# Recognizing a Strand Edge and a Helix End with a Nanobody

An exposed β-strand offers backbone hydrogen bonds to a partner, but water satisfies those groups too, so a binder must also fit the side chains around them. The site studied here, on a ribosome-associated protein from Betaproteobacteria, posed this problem with a strand of mixed aliphatic and charged residues beside the end of a helix.

Target sequence: MSIVIEVRGDHIQLDQALKTTGLCHSGGFAHAEIEAGRVEVDGSVELRKRAKLRPGQRIAYGGETIELVAPKAS

Starting nanobody (VHH): QVQLVESGGGLVQPGGSLRLSCAASGFTISEYWMTWVRQAPGKGPEWIAVILDNGDIIRTDSTKGRFTISRDNAKNTLYLQMTSLKPEDTALYYCAKNKEETMEIEYRGPGTQVTVSS

Predicted complex (target, then binder):
Amino acid sequence: MSIVIEVRGDHIQLDQALKTTGLCHSGGFAHAEIEAGRVEVDGSVELRKRAKLRPGQRIAYGGETIELVAPKAS
Amino acid sequence: QVQLVESGGGLVQPGGSLRLSCAASGFTISEYWMTWVRQAPGKGPEWIAVILDNGDIIRTDSTKGRFTISRDNAKNTLYLQMTSLKPEDTALYYCAKNKEETMEIEYRGPGTQVTVSS
Repeated sequence: MSIVIEVRGDHIQLDQALKTTGLCHSGGFAHAEIEAGRVEVDGSVELRKRAKLRPGQRIAYGGETIELVAPKAS
Repeated sequence: QVQLVESGGGLVQPGGSLRLSCAASGFTISEYWMTWVRQAPGKGPEWIAVILDNGDIIRTDSTKGRFTISRDNAKNTLYLQMTSLKPEDTALYYCAKNKEETMEIEYRGPGTQVTVSS
């Protein structure tokens, strides 16, 4: 199953992406999971809990994938 | 006295489009995360899309981008634009107010039925 985040600003932080999608229920839990090496960004383990991510990037955590995309044109 | 009232559902042929509306009262929708959820017969609820207080959108990939969540803050109304509808989209659709900055749903409306059938 994939989750998509439409990023309206320049970026979203990795911990925020995990919290907002509900894959992590709190910031503290997200930070612990990131620091434990359980989160990948674009196929590589990411240990920086506040890494700035942009449209086109992908997060993998807990068997789920988060796709970061630009907002759809309306 | 939070109130959410959905409308815009109905019977539509495959390939058709519908716009669902959710009129909110008792709170300001731009201050909260708001969610569209659907529940097909015999299945558990499935969240479709969330619009955050800052306007960011999170959506499931299961609808393949055919559904667009939006809001009109001046009218305190949430929308779901549905296109290229398929029979598997048949469900009760309801809007929900999330608990502050979480995916947990605090309050939901009674829903509007969408039926996609030829």

All structures and changes in binding were predicted computationally, and none was measured at the bench. Numbering is sequential along each chain and follows no antibody scheme; residues belong to the nanobody unless marked as the target's.

In the starting model, I57 and R59 of CDR2 and framework D61 paired backbone to backbone with target E6, V4 and S2, respectively. I58 lay against target I5, T20 and T21, while W33 of CDR1 and M103 of CDR3 also met the helix end. Each mutant was compared with the reference, meaning the best design up to that point.

## 1. I58→Y and R59→K

I58 spanned the target's strand and helix, while R59 rested on target V4 and formed a salt bridge with target E6. In summary, the double mutation was a large predicted setback. No reliable pose emerged, so crowding by tyrosine could not be distinguished from loss of the guanidinium group.

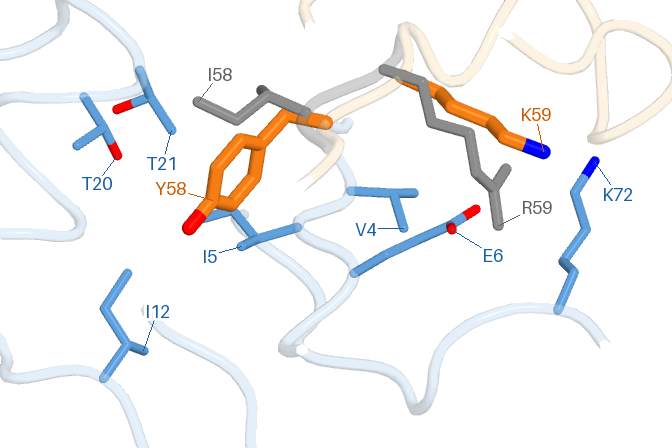
I58→Y and R59→K overlaid on the reference pose, with old side chains gray, new ones orange, and target residues, including V4, I5, E6 and T20, blue. The close-ups each come from a single predicted structure, whose polar contacts are dashed; a bond that most other predictions lack is treated as absent in the text.

## 2. L52→D

L52 of CDR2 only grazed target T20. Predicted engagement of the target waned sharply with aspartate. The model settled on no clear arrangement, but a carboxylate may have been costly to desolvate here.

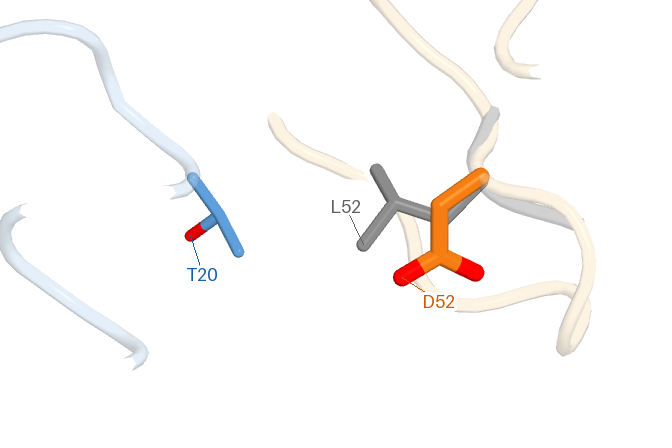
L52→D overlaid on the reference pose, beside target T20.

## 3. I57→Y

I57 met target E6 through both backbone and side chain. The computed outcome of tyrosine was a strongly destabilized complex. Its contacts were uncertain; possibly the ring was too bulky to let the strands pair.

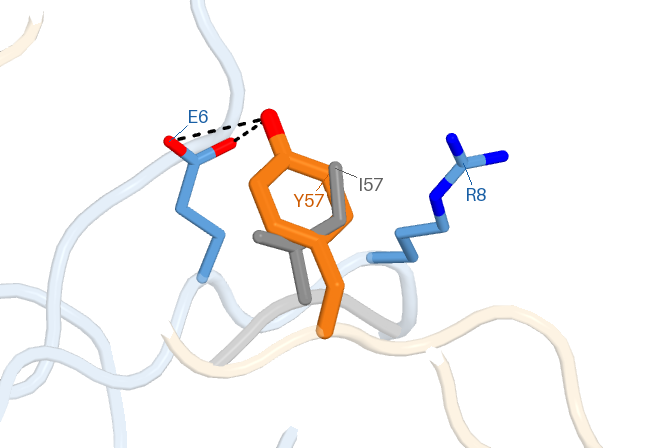
I57→Y with target E6 and R8.

## 4. N54→H and I57→T

N54 of CDR2 brushed target R8, and I57 lay along target E6. According to the structural model, the pair greatly decreased binding. No dependable pose remained. Threonine keeps β-branching but offers less nonpolar surface, although the histidine could equally have been responsible.

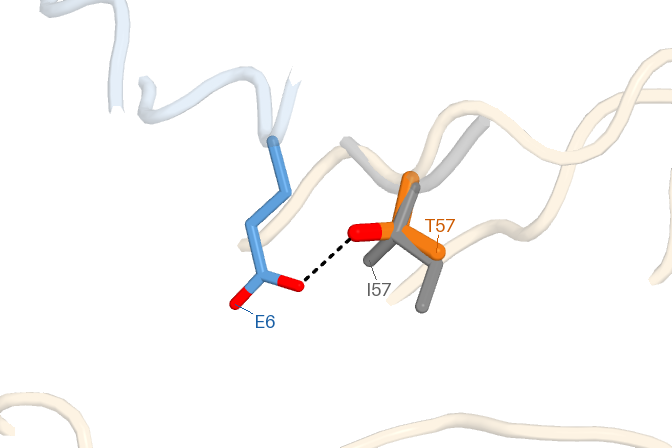
I57→T with target E6.

## 5. N54→Y

Here N54, with its faint contact to target R8, was changed alone. Predicted binding strength seemed lower than for the reference. The tyrosine could not be placed with confidence, and the slight original contact did not explain the loss.

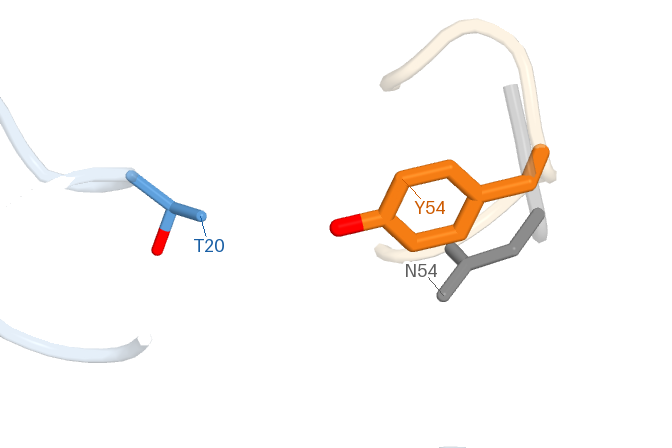
N54→Y with target T20.

## 6. R59→H

R59 joined target V4 and E6, despite lying near the like charge of target K72. The modelled grip loosened with histidine. The pose was uncertain, but a shorter, mostly neutral imidazole would be unlikely to preserve the salt bridge.

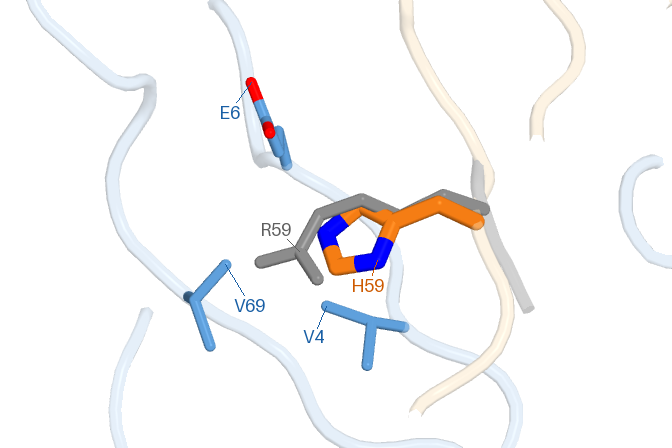
R59→H with target V4, E6 and V69.

## 7. R59→L

Leucine put a pure hydrocarbon where arginine had touched target V4 and E6. The prediction amounted to a severe setback. No convincing complex formed in the model, suggesting that nonpolar surface could not substitute for charge pairing.

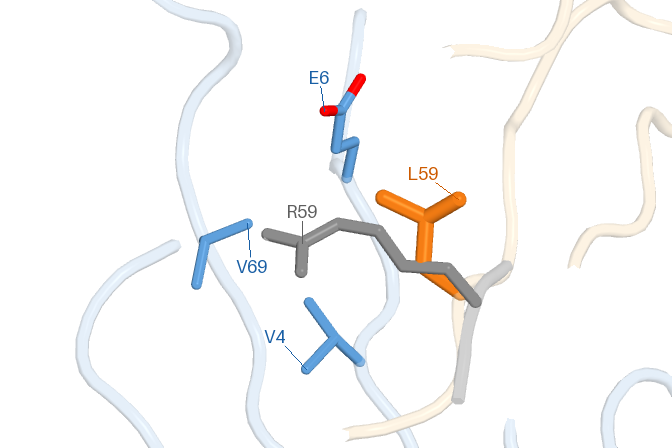
R59→L with target V4, E6 and V69.

## 8. G55→D

G55 of CDR2 made only glancing contact with target R8. Predicted engagement persisted essentially unchanged with aspartate, and the mutation was not kept. D55 leaned against target R8, but any gain may have been offset by desolvation or by the loss of glycine's backbone freedom.

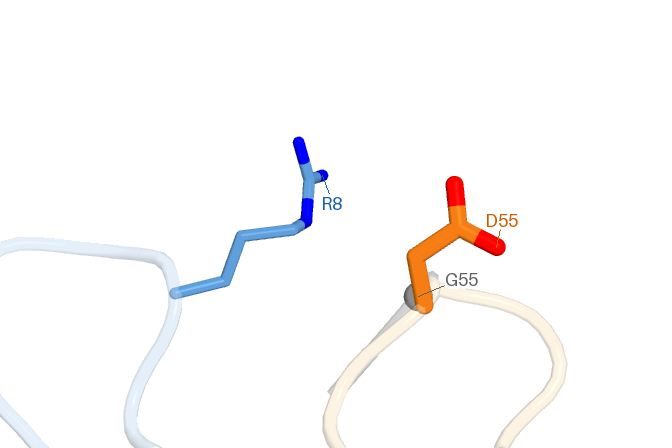
G55→D with target R8.

## 9. G55→A and R59→S

This mutant added a methyl group near target R8 and shortened the side chain that had reached target E6. The computed outcome was a much less stable complex. Its geometry was unresolved. Loss of the salt bridge was a plausible cause, though this mutant could not separate the two mutations.

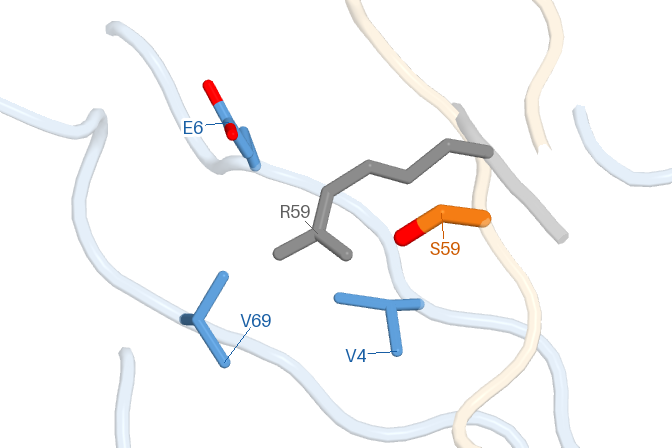
R59→S with target V4, E6 and V69.

## 10. R59→I

Isoleucine, a good strand former, replaced the arginine whose backbone paired with target V4. The structural model indicated a steep decrease in binding. With no trustworthy pose left, strand propensity apparently did not make up for arginine's reach and charge.

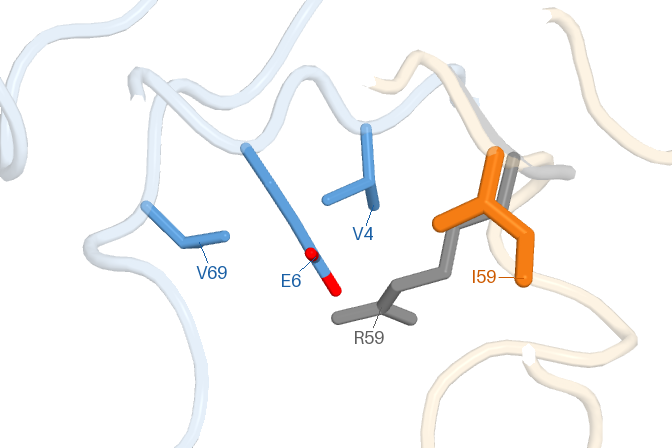
R59→I with target V4, E6 and V69.

## 11. R59→V

Valine offered a smaller branched side chain in place of arginine's contacts with target V4 and E6. Computed binding strength appeared far below that of the reference. The placement was again doubtful, and valine had no means of pairing with the target's carboxylate.

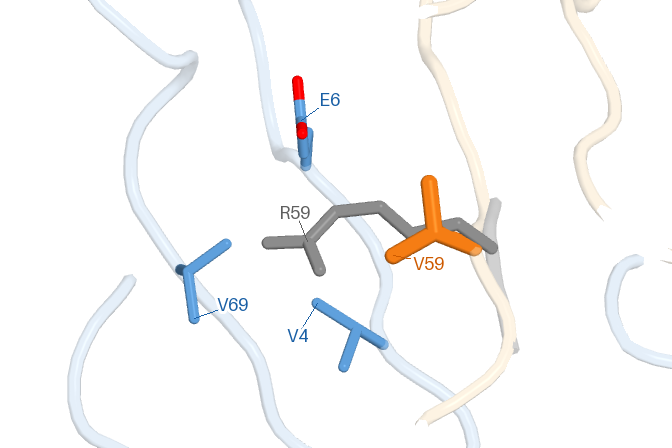
R59→V overlaid on the reference pose, with target V4, E6 and V69.

## 12. D56→N and I105→L

D56 of CDR2 hydrogen-bonded to the backbone of target R8, whereas I105 of CDR3 had no lasting target contact. The predicted grip neither tightened nor loosened appreciably, and the reference stood. N56 retained the hydrogen bond, L105 still made no steady contact, and framework W47 lost its packing against target I3. The charge at position 56 therefore seemed dispensable.

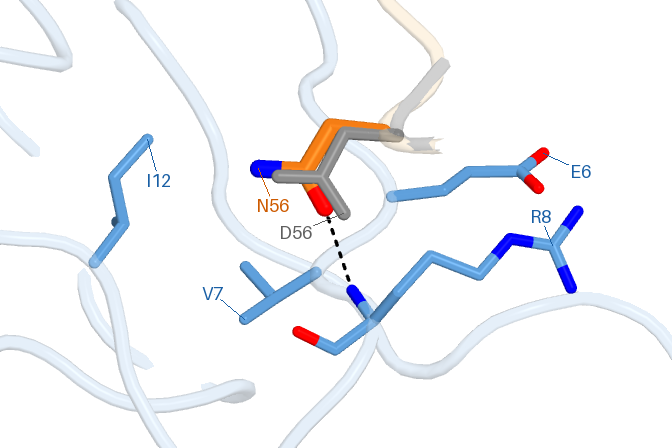
D56→N with target E6, V7, R8 and I12.

## 13. D56→L

Leucine resembles aspartate in shape, but its side chain cannot make the hydrogen bond that D56 made to the backbone of target R8. The predicted result was an improvement, and this mutant became the reference. L56 packed against target I5. Covering that aliphatic side chain was probably worth more than a polar bond made in competition with water.

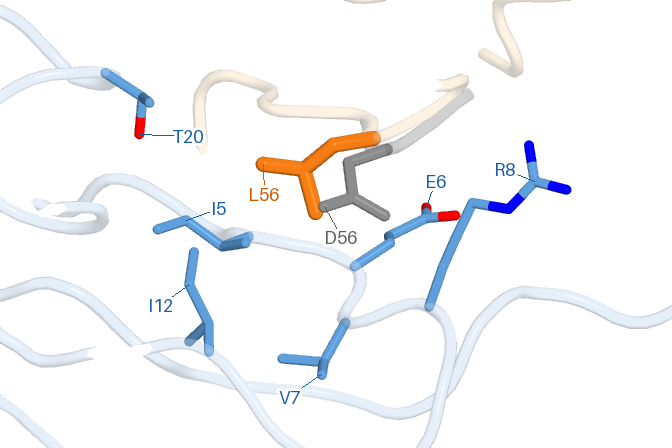
D56→L with target residues including I5, V7, R8 and I12.

## 14. R59→F

With L56 now in place, an aromatic ring replaced the arginine that contacted target V4 and E6. Modelled engagement fell away steeply. No credible pose was found, which suggested that the added packing at position 56 had not made the salt bridge expendable.

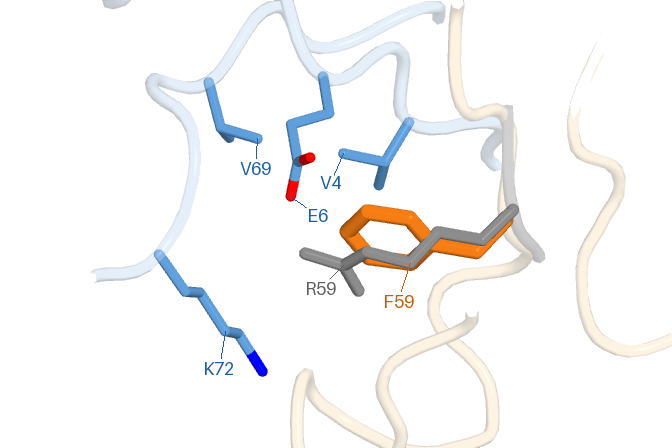
R59→F with target V4, E6, V69 and K72.

## 15. L56→V

L56 rested on target I5, and valine shortened it by one carbon. The mutation was predicted to destabilize the complex. V56 merely skimmed target I5, E6 and R8, so the position seemed to require reach as well as hydrophobicity.

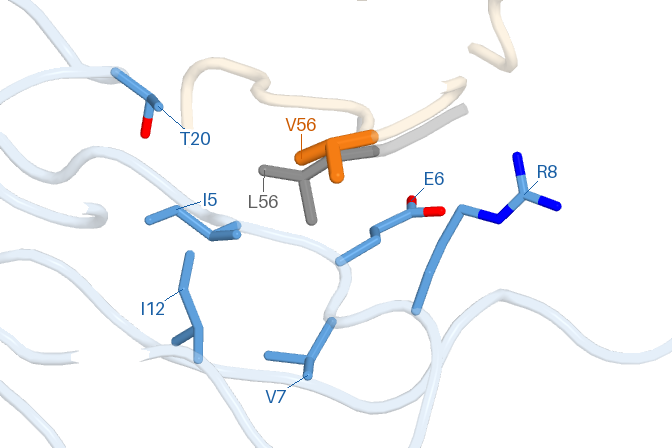
L56→V with target residues including I5, E6 and R8.

## 16. N54→D and I105→L

N54 lay at the fringe of target R8, and I105 had no persistent partner on the target. According to the model, the pair increased binding, and both mutations joined L56 in the reference. The backbone of D54 hydrogen-bonded to target R8, while L105 gained no steady contact. A negative charge near that arginine may have helped position the loop, but neither mutation was tested alone, so the credit remained with the pair.

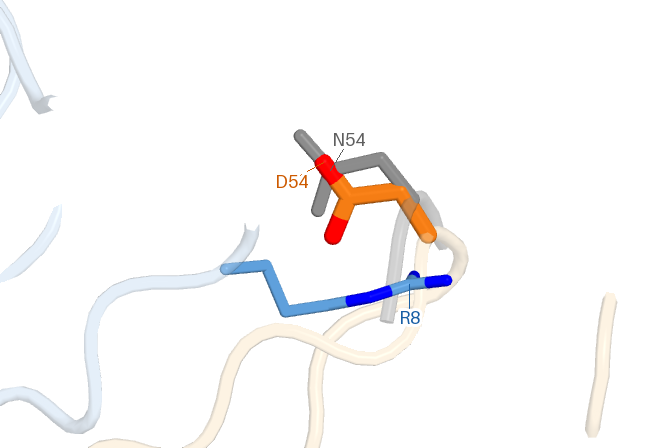
N54→D with target R8.

## 17. M103→R

In this reference, M103 only lightly touched target T20, T21 and G22. With arginine, predicted binding strength was higher, and the mutant became the new reference. R103 packed against the same residues and hydrogen-bonded to the backbone of target T20 and T21. Carbonyl groups at the C-terminal end of a helix often lack partners, and the guanidinium group probably capped them.

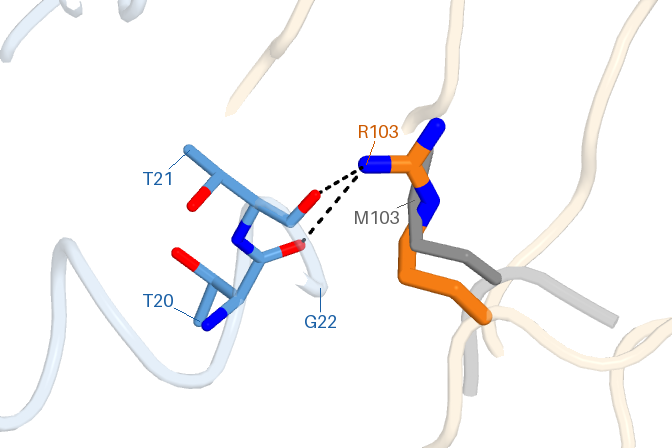
M103→R with target T20, T21 and G22.

## 18. L52→H

By this stage L52 sat against target T20. With histidine, the modelled grip loosened greatly. H52 still packed there, but R103 lost both its packing on target T20 and its hydrogen bond to that residue's backbone. The rigid, polar ring thus seemed to do its harm by disturbing a neighbor.

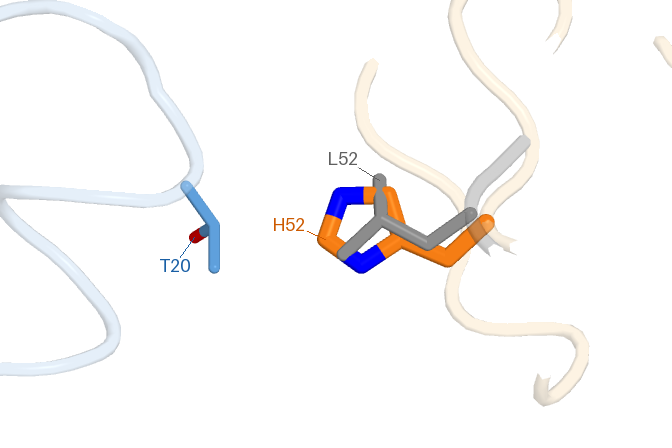
L52→H with target T20.

## 19. R59→S

Serine, now as a single mutation, replaced the arginine that covered target V4 and paired with target E6. The prediction was a large setback. S59 kept the backbone pairing with target V4 but lost the packing and the salt bridge. Elsewhere, the G55 backbone gained a hydrogen bond to target R8, and R103 lost its packing on target G22. Strand pairing was apparently insufficient without arginine's side chain, even with the like charge near target K72 removed.

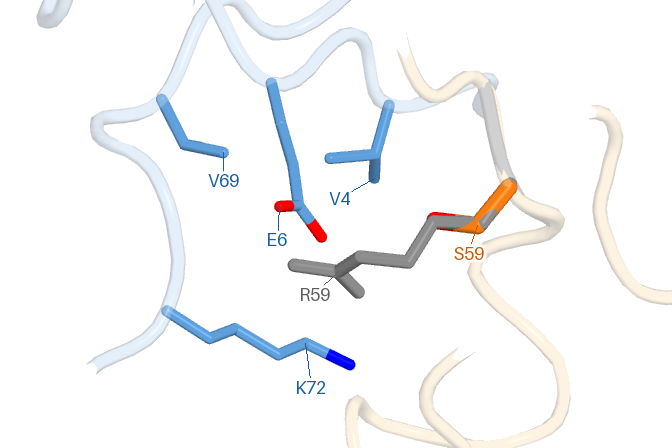
R59→S with target V4, E6, V69 and K72.

## What the site asked of a binder

The best design was mutant 17, which carried N54→D, D56→L, M103→R and I105→L. Its interface was modelled with confidence, and its predicted binding was far better than that of the starting nanobody.

Final sequence: QVQLVESGGGLVQPGGSLRLSCAASGFTISEYWMTWVRQAPGKGPEWIAVILDDGLIIRTDSTKGRFTISRDNAKNTLYLQMTSLKPEDTALYYCAKNKEETRELEYRGPGTQVTVSS

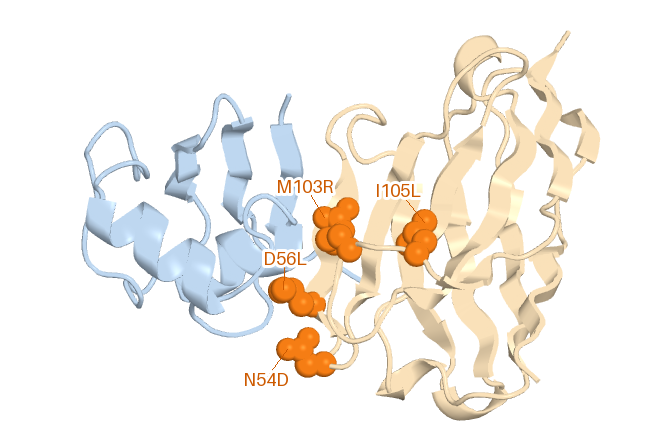
The final complex, with the target pale blue, the nanobody pale orange, and side chains that differ from the start as orange spheres.

The predictions favored backbone pairing along the target strand through positions 57, 59 and 61, with arginine at 59 to reach target E6. They favored aliphatic side chains over target I5 and T20, namely leucine at 52 and 56 alongside the retained I58, and an arginine at 103 to donate hydrogen bonds to the helix end. Aspartate at 54, near target R8, was favored in combination with L105. Unmutated contacts completed the interface: W33 on target T20, W47 on target I3, and framework G65, F67 and T68 with target K72.

The predictions argued against every replacement tried for R59, although lysine was tested only together with I58→Y. They also disfavored aspartate or histidine at 52, tyrosine at 54 or in place of I57, and shortening L56 to valine.